User: The target is an antibiotic biosynthesis monooxygenase from Candidatus Aeolococcus gillhamiae: MAVAFLFEAEGADGSQYDEVMRGIGRAELDSDTPEGIISHIAGPTATGWRVVDVWESEEQAGRFYGSESFQKAASILPAMQQHSWQLHRLETYKAVRATGA

The starting design is a 68-residue minibinder: MPKLTDEVKKKIDAVVKAAEAKGKKPEVKILYDGDKVTAYVKVELPSGLFVMFFNNNSPFNVIKPSLD

Folding the sequences together gives this model.
Amino acid sequence: MAVAFLFEAEGADGSQYDEVMRGIGRAELDSDTPEGIISHIAGPTATGWRVVDVWESEEQAGRFYGSESFQKAASILPAMQQHSWQLHRLETYKAVRATGA
Amino acid sequence: MPKLTDEVKKKIDAVVKAAEAKGKKPEVKILYDGDKVTAYVKVELPSGLFVMFFNNNSPFNVIKPSLD
Repeated sequence: MAVAFLFEAEGADGSQYDEVMRGIGRAELDSDTPEGIISHIAGPTATGWRVVDVWESEEQAGRFYGSESFQKAASILPAMQQHSWQLHRLETYKAVRATGA
Repeated sequence: MPKLTDEVKKKIDAVVKAAEAKGKKPEVKILYDGDKVTAYVKVELPSGLFVMFFNNNSPFNVIKPSLD
């Protein structure tokens, strides 16, 4: 069953986020995507940074978030608060490249 | 087959006991990927899912879920 994860890192910014993405080989769109990820969205909040990931399964998410490579790359961030839930419904319509540049 | 270290197993047990003390039903999943092993503890809560991740080579978890 598909699962969503919300992560919030108070005090984090876009440059730290970009460094984490580079550390896990995802600096470019669609590069080296983890197995089973459906959606990844990220952006600033008033006090930090927010990411929402959607996965095909909790096991695929667990393999990625529990991996040494993710934990090492993400260690530059403040501790992240997490919320997660199983999805009742998931619909996607088109891919959109969201960049600030 | 790779195995979780005793240190990681103790951390998992502590999370399991904390969840059980709150009357919850924790599940432990062990995941194998070639020579690597990871684990997570999952608890269904009224507010959603609690999920905490573990591996042998990262002594801290950068993710701080809540059991509330």

Where do they meet?

Expert: The binder's sheet lies against a helical stretch of the target around Glu58 to Gly66. Its third strand pairs with the target strand at Ser84, and its tail loop runs past the target's Gln71 and Met80. All structures and binding changes here are computed predictions, not observations. Each variant makes replacements in the template, the best binder so far, and is compared with it.

User: What comes of isoleucine in place of Val51 and phenylalanine in place of Asn61?

Expert: The variant ranks about level, so the template stays. Ile51, on the third strand, keeps valine's contact with the target's Phe5 and adds a backbone hydrogen bond to Gln82. Some contacts elsewhere lapse, perhaps offsetting that. Loop position 61 only grazes the target's Gln71 with either side chain.

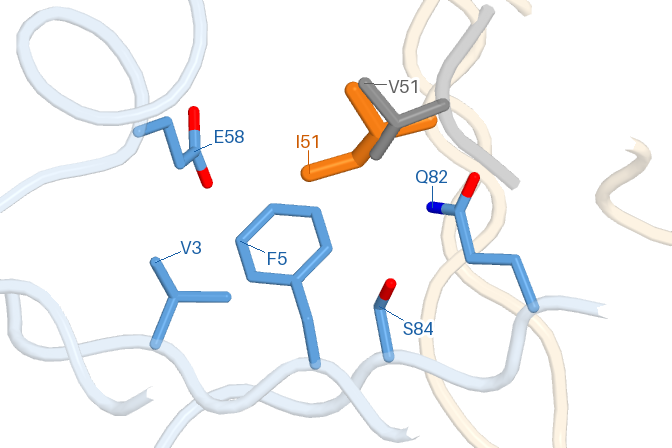
Isoleucine in place of Val51 near the target's Phe5 and Gln82, with the old side chain gray, the new one orange and target residues blue. Throughout, dashed lines are the polar contacts of just the one model drawn; a bond that most other predictions lack is treated as absent in the text.

User: And aspartate in place of Lys36, leucine in place of Ser58 and phenylalanine in place of Asn61?

Expert: These are expected to reduce affinity and are dropped. Ser58 rests on the target's Gln71 in the template, while Lys36 has no lasting contact. The variant has no reliable placement, leaving the cause open.

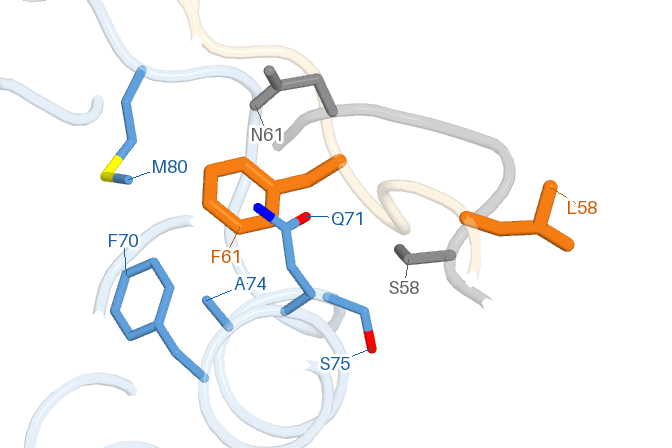
Leucine in place of Ser58 and phenylalanine in place of Asn61, near the target's Gln71 and Ser75.

User: What about aspartate in place of Leu49, with isoleucine in place of Val51?

Expert: Predicted affinity is essentially unchanged, as is the template. Asp49 gives up leucine's packing on the target's Ser84 and Trp85 and sits near the like-charged Glu58, but keeps the backbone bonds to Ser84. Ile51 adds contacts with the target's Glu58 and Gln82. Backbone pairing may matter more at 49 than the side chain.

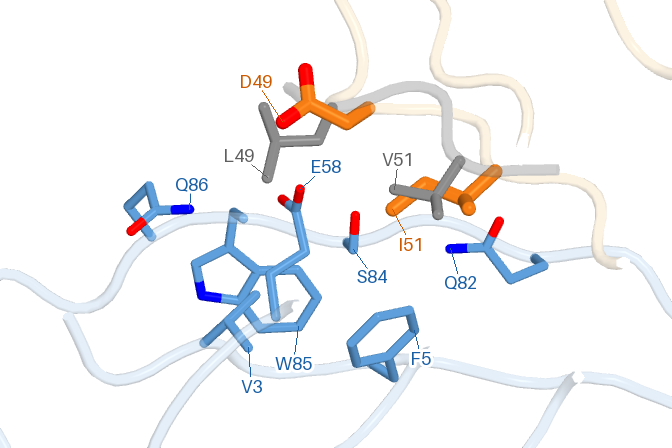
Aspartate in place of Leu49 and isoleucine in place of Val51, by the target's Phe5, Glu58 and Ser84.

User: How about arginine in place of Asn55, tyrosine in place of Asn61 and serine in place of Val62?

Expert: That variant ranks lower and is set aside. In the template, Asn55 hydrogen-bonds to the target's Gly66 backbone and Val62 nestles against its Ala74 and Ser75. Serine offers less nonpolar surface there, but with no dependable pose, no single replacement can be blamed.

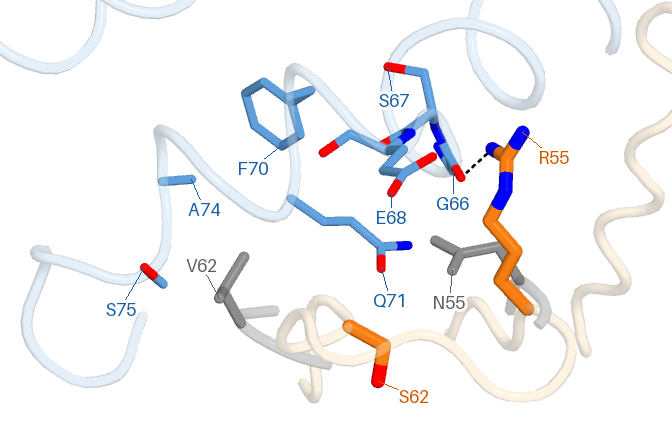
Arginine in place of Asn55 and serine in place of Val62, near the target's Gly66, Ala74 and Ser75.

User: Leucine in place of Ile63 and threonine in place of Pro65?

Expert: The pair is expected to reduce affinity, so neither stays. Ile63 lies against the target's Phe7 and Gln82, while Pro65 only brushes Gln82. Leucine's different branching might fit poorly, or losing proline might loosen the tail; the variant's pose is too uncertain to tell.

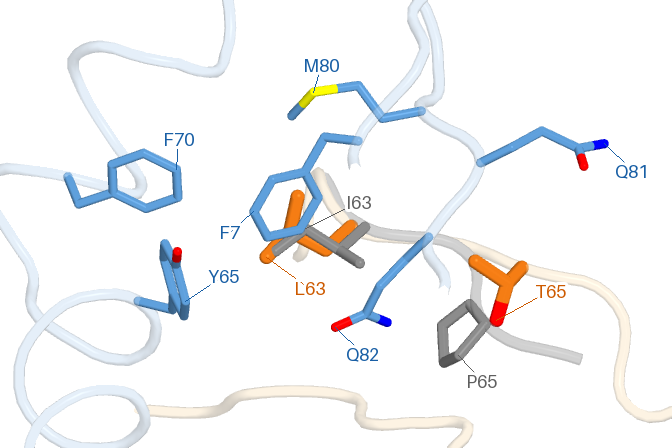
Leucine in place of Ile63 and threonine in place of Pro65, by the target's Phe7 and Gln82.

User: What happens with phenylalanine in place of both Asn55 and Asn61?

Expert: This ranks higher and becomes the template. Neither ring makes much contact, and position 55 loses its hydrogen bond to the target's Gly66. The gains lie elsewhere: Phe50 takes over from Leu49 in pairing with the target's Ser84 and also touches Val3, while the binder's Lys29 forms a salt bridge with the target's Glu59. The third strand seems to slip by one residue, possibly into a better fit, though neither replacement is tested alone.

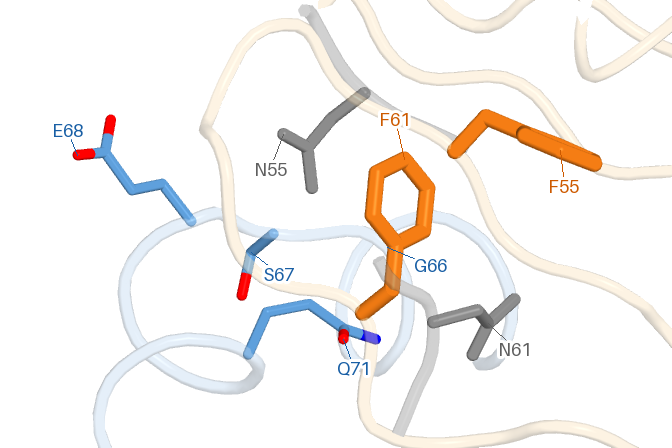
Phenylalanine in place of Asn55 and Asn61, near the target's Gly66 and Gln71.

User: And glutamine in place of both Gly48 and Val62?

Expert: A large reduction in affinity is expected, and both are discarded. Gly48 skims the target's Ser84 and Trp85, while Val62 fits against its Ala74, Ser75 and Met80. No convincing pose emerges. A longer polar side chain may not suit valine's niche, or the strand may need glycine's flexibility.

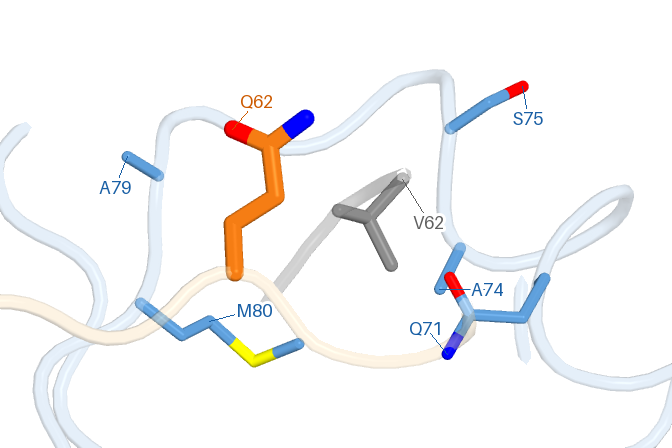
Glutamine in place of Val62, with the variant laid onto the template's pose by the target's Ala74, Ser75 and Met80.

User: Alanine in place of Tyr32, with histidine in place of Val51?

Expert: The variant ranks far lower and is not kept. Tyr32 hardly reaches the target's Arg63, and Val51 leans on its Gln82. With no trustworthy pose, one guess is that replacing these strand-friendly residues unsettles the binder's own sheet.

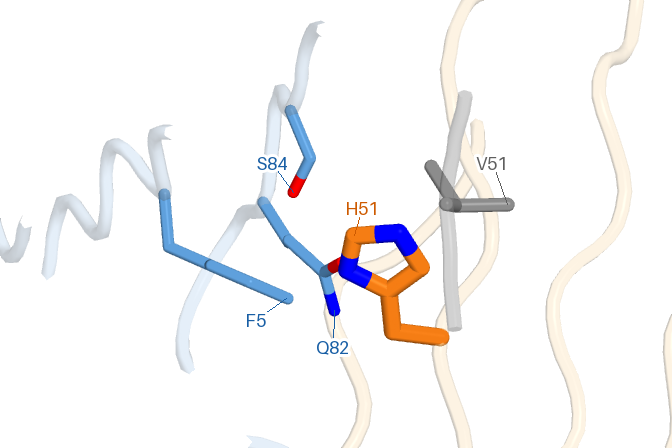
Histidine in place of Val51, with the variant superposed on the template's pose near the target's Phe5 and Gln82.

User: What does tyrosine in place of Phe55 do?

Expert: It is expected to reduce affinity sharply, so Phe55 stays. One added hydroxyl leaves the binder without a reliable placement. Phenylalanine's faint contact with the target's Gly66 does not explain this; perhaps the ring occupies a spot unsuited to a polar tip.

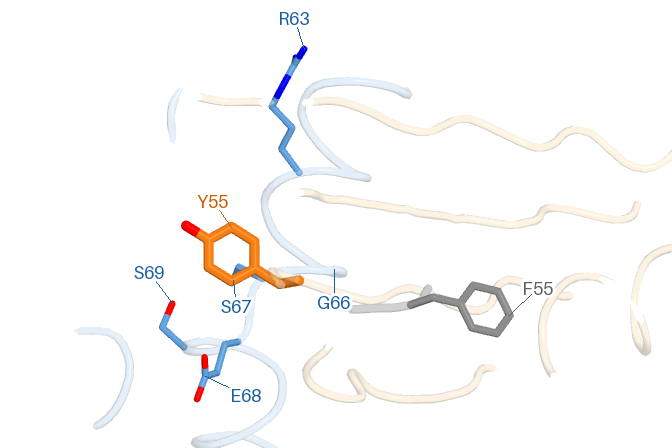
Tyrosine in place of Phe55, with the variant laid onto the template's pose near the target's Gly66 and Ser67.

User: How do alanine in place of Leu49 and tyrosine in place of Phe60 fare?

Expert: They rank about even with the template, which stands. Tyr60 lies on the target's Gln71 and Lys72 just as phenylalanine does. Ala49 gives up packing on the target's His83 and Trp85, while the binder's Gly48 gains backbone pairing with the target's Gln86, possibly compensating.

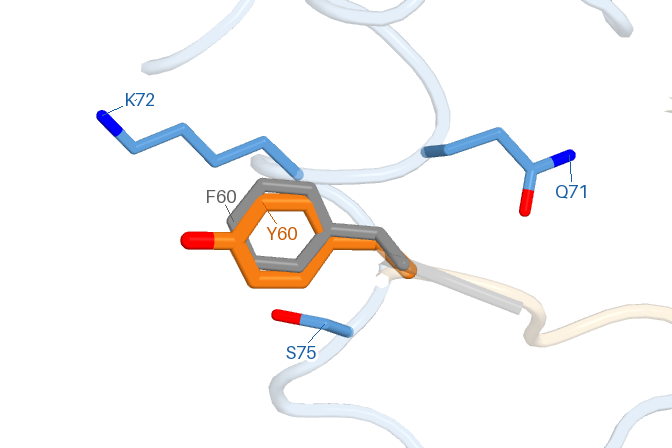
Tyrosine in place of Phe60, beside the target's Gln71 and Lys72.

User: Tyrosine in place of Lys42, on the second strand?

Expert: That ranks lower, and lysine is retained. Both side chains rest on the target's Glu58, but only lysine forms a salt bridge with it. New hydrogen bonds elsewhere apparently cannot make up for the lost charge pairing.

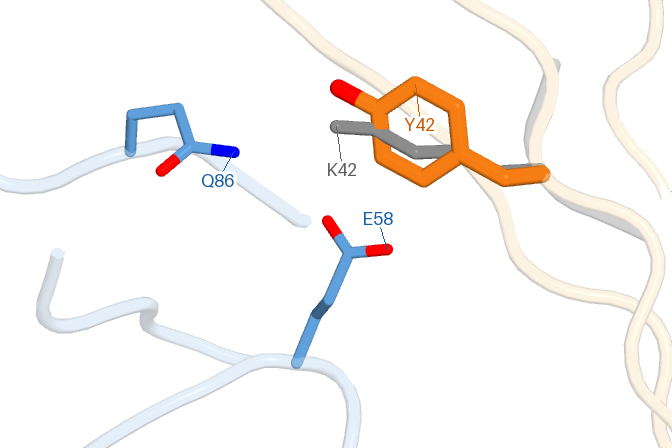
Tyrosine in place of Lys42, next to the target's Glu58.

User: And lysine in place of Leu31, on the first?

Expert: Affinity is expected to fall, so leucine remains. Leu31 covers the target's Glu59, Gly62 and Arg63. Lysine reaches only Glu59, forming a salt bridge while the binder's Lys29 loses its own. The variant seems to trade one bridge for another and forfeit packing over the helix.

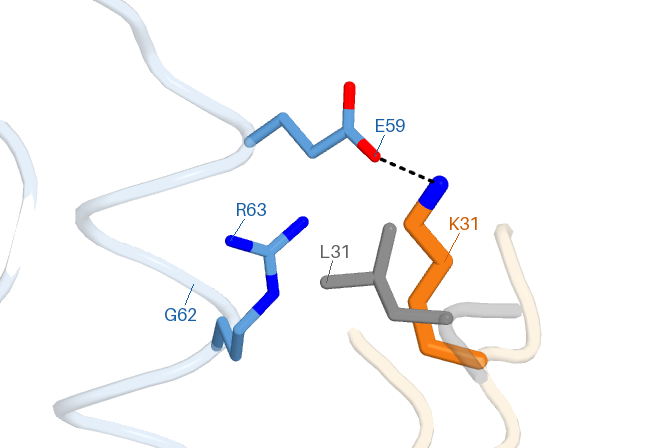
Lysine in place of Leu31, by the target's Glu59, Gly62 and Arg63.

User: What about arginine in place of Phe60?

Expert: It is expected to enhance affinity, and this variant is the new template. Arginine still lies along the target's Gln71 and Lys72, despite sharing lysine's charge, and adds a backbone hydrogen bond to Gln71 as Val62 loses one. The binder's Met52 also gains contact with the target's Glu58. The loop may settle better, though these exchanges do not clearly explain the gain.

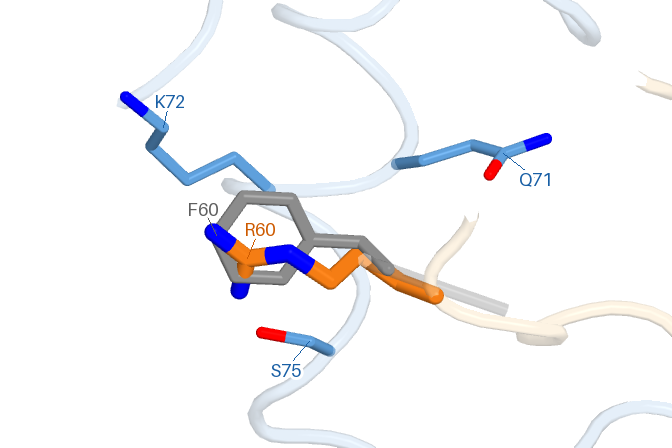
Arginine in place of Phe60, beside the target's Gln71 and Lys72.

User: Lysine in place of Ala18, with aspartate in place of Leu49?

Expert: Together they rank lower and are left behind. Position 18, in the binder's helix, makes no steady target contact, and 49 only skims the target's Ser84 and Trp85, before and after. The effect may be indirect, since the binder's Arg60 and Val62 both lose contacts with the target's Gln71.

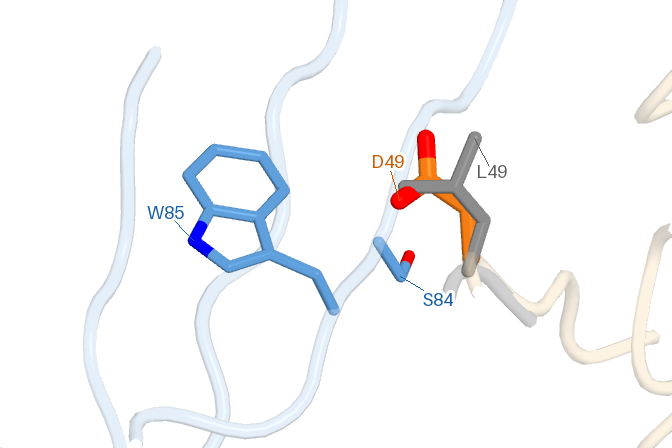
Aspartate in place of Leu49, near the target's Ser84 and Trp85.

User: And leucine in place of Ser58 by itself?

Expert: It is expected to reduce affinity, so serine stays. Serine barely reaches the target's Glu68 and Gln71. Leucine settles against Glu68, but the binder's Arg60 loses its hold on Gln71. Although other contacts appear, the added bulk may push the loop into a poorer position.

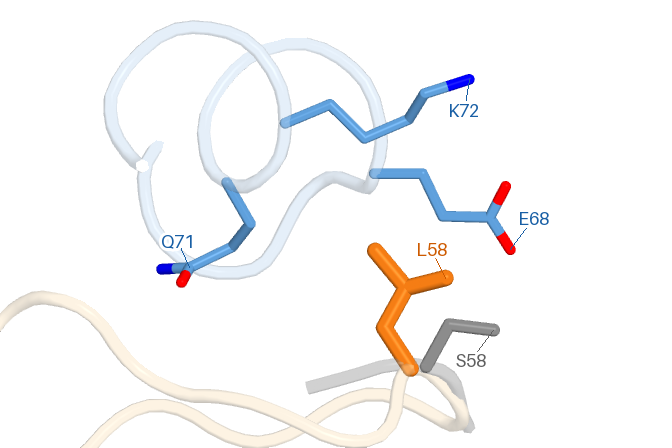
Leucine in place of Ser58, by the target's Glu68 and Gln71.

User: What comes of isoleucine in place of Arg60, proline in place of Phe61 and glutamate in place of Lys64?

Expert: The variant ranks higher, and all three enter the template. Ile60 keeps the packing and backbone bond at the target's Gln71 without putting a positive charge beside Lys72. Pro61 hardly contacts the target but may stiffen the loop. Glu64, like lysine, touches the target's Ala79 and pairs with the Met80 backbone. The gain cannot be divided among them.

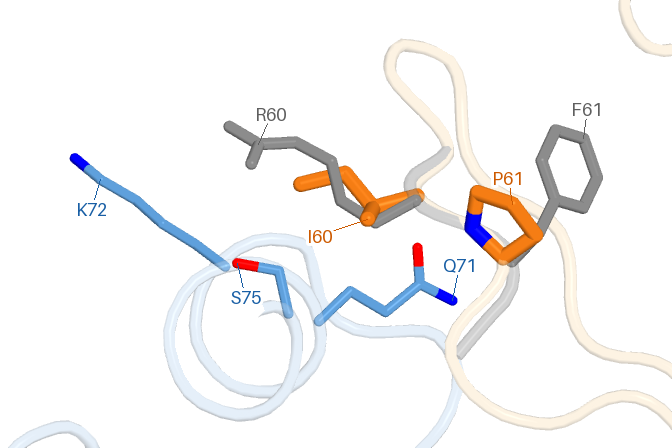
Isoleucine in place of Arg60 and proline in place of Phe61, near the target's Gln71, Lys72 and Ser75.

User: Arginine in place of Glu64?

Expert: This ranks far lower, and glutamate is kept. The contacts with the target's Ala79 and Met80 persist, so they do not explain the drop. Charge could matter, although earlier templates carry lysine here.

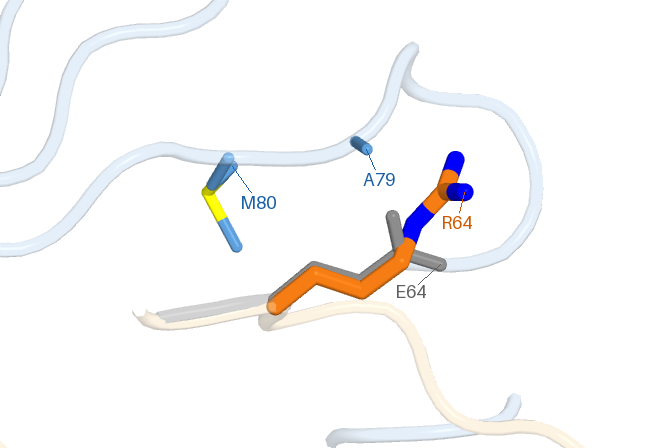
Arginine in place of Glu64, by the target's Ala79 and Met80.

User: How about glutamine in place of Asn56, asparagine in place of Val62 and valine in place of Ile63?

Expert: They are expected to reduce affinity greatly, and none is adopted. Gln56 trades hydrogen bonds with the target's Gly66 and Gln71 for one with Glu68. Polar Asn62 loses valine's packing and its pairing with the target's Met80, and the shorter Val63 no longer reaches the target's Phe7, Tyr65 or Phe70. Glu64 also loses its contacts, suggesting that much of the tail peels away.

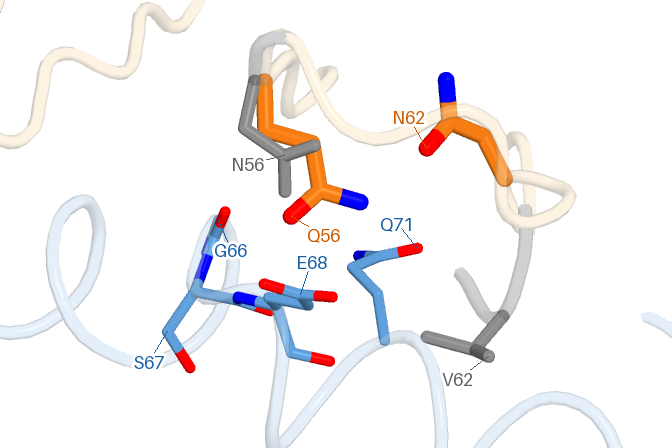
Glutamine in place of Asn56 and asparagine in place of Val62, with the old binder laid onto the new pose near the target's Gly66, Glu68 and Gln71.

User: And leucine in place of Phe54, with arginine in place of Glu64?

Expert: The variant ranks far lower, leaving the template as it is. Phe54 lies over the target's Gly62 and Tyr65, where glycine leaves room for a flat ring, but the variant has no credible pose to compare. Arg64 alone ranks far lower too, so leucine's share is unknown.

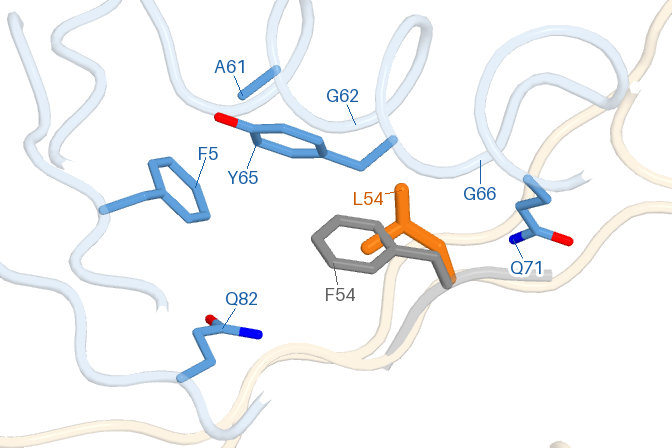
Leucine in place of Phe54, with the variant laid onto the template's pose by the target's Gly62 and Tyr65.

User: Which design comes out best overall?

Expert: The one carrying Phe55, Ile60, Pro61 and Glu64, which ranks far higher than the start and has a confidently predicted interface: MPKLTDEVKKKIDAVVKAAEAKGKKPEVKILYDGDKVTAYVKVELPSGLFVMFFFNNSPIPVIEPSLD

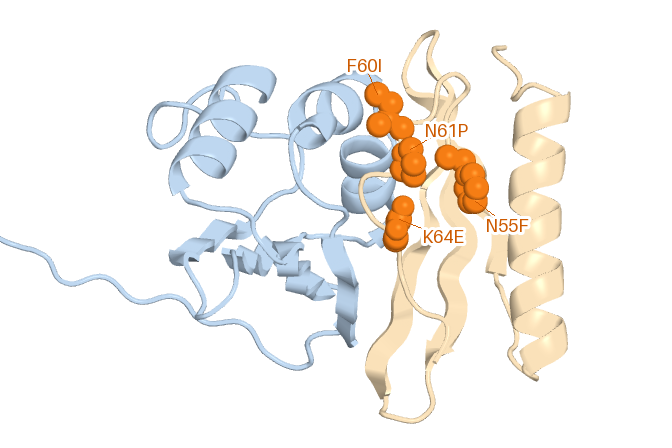
The whole final complex, with the target pale blue, the binder pale orange and side chains that differ from the start as orange spheres.

User: What does this target want from a binder?

Expert: At the target's helix, the predictions favor lysines at binder positions 42 and 29 facing Glu58 and Glu59, with Tyr40 hydrogen-bonding to Glu58 and nonpolar Leu31 and Phe54 covering Gly62. Along the third strand, Phe50 pairs with the target's Ser84 and Met52 rests on its Phe5.

In the loop, they favor Asn56 and Ile60 holding the target's Gln71, a small residue at 58, and branched nonpolar side chains at 62 and 63, with isoleucine reaching the target's aromatic cluster. The backbones of 62 and 64 pair with the target's Met80.

They disfavor tyrosine at 42 or 55, lysine at 31, leucine at 58 and arginine at 64. Polar residues at 62 also look unpromising, though they appear only alongside other replacements.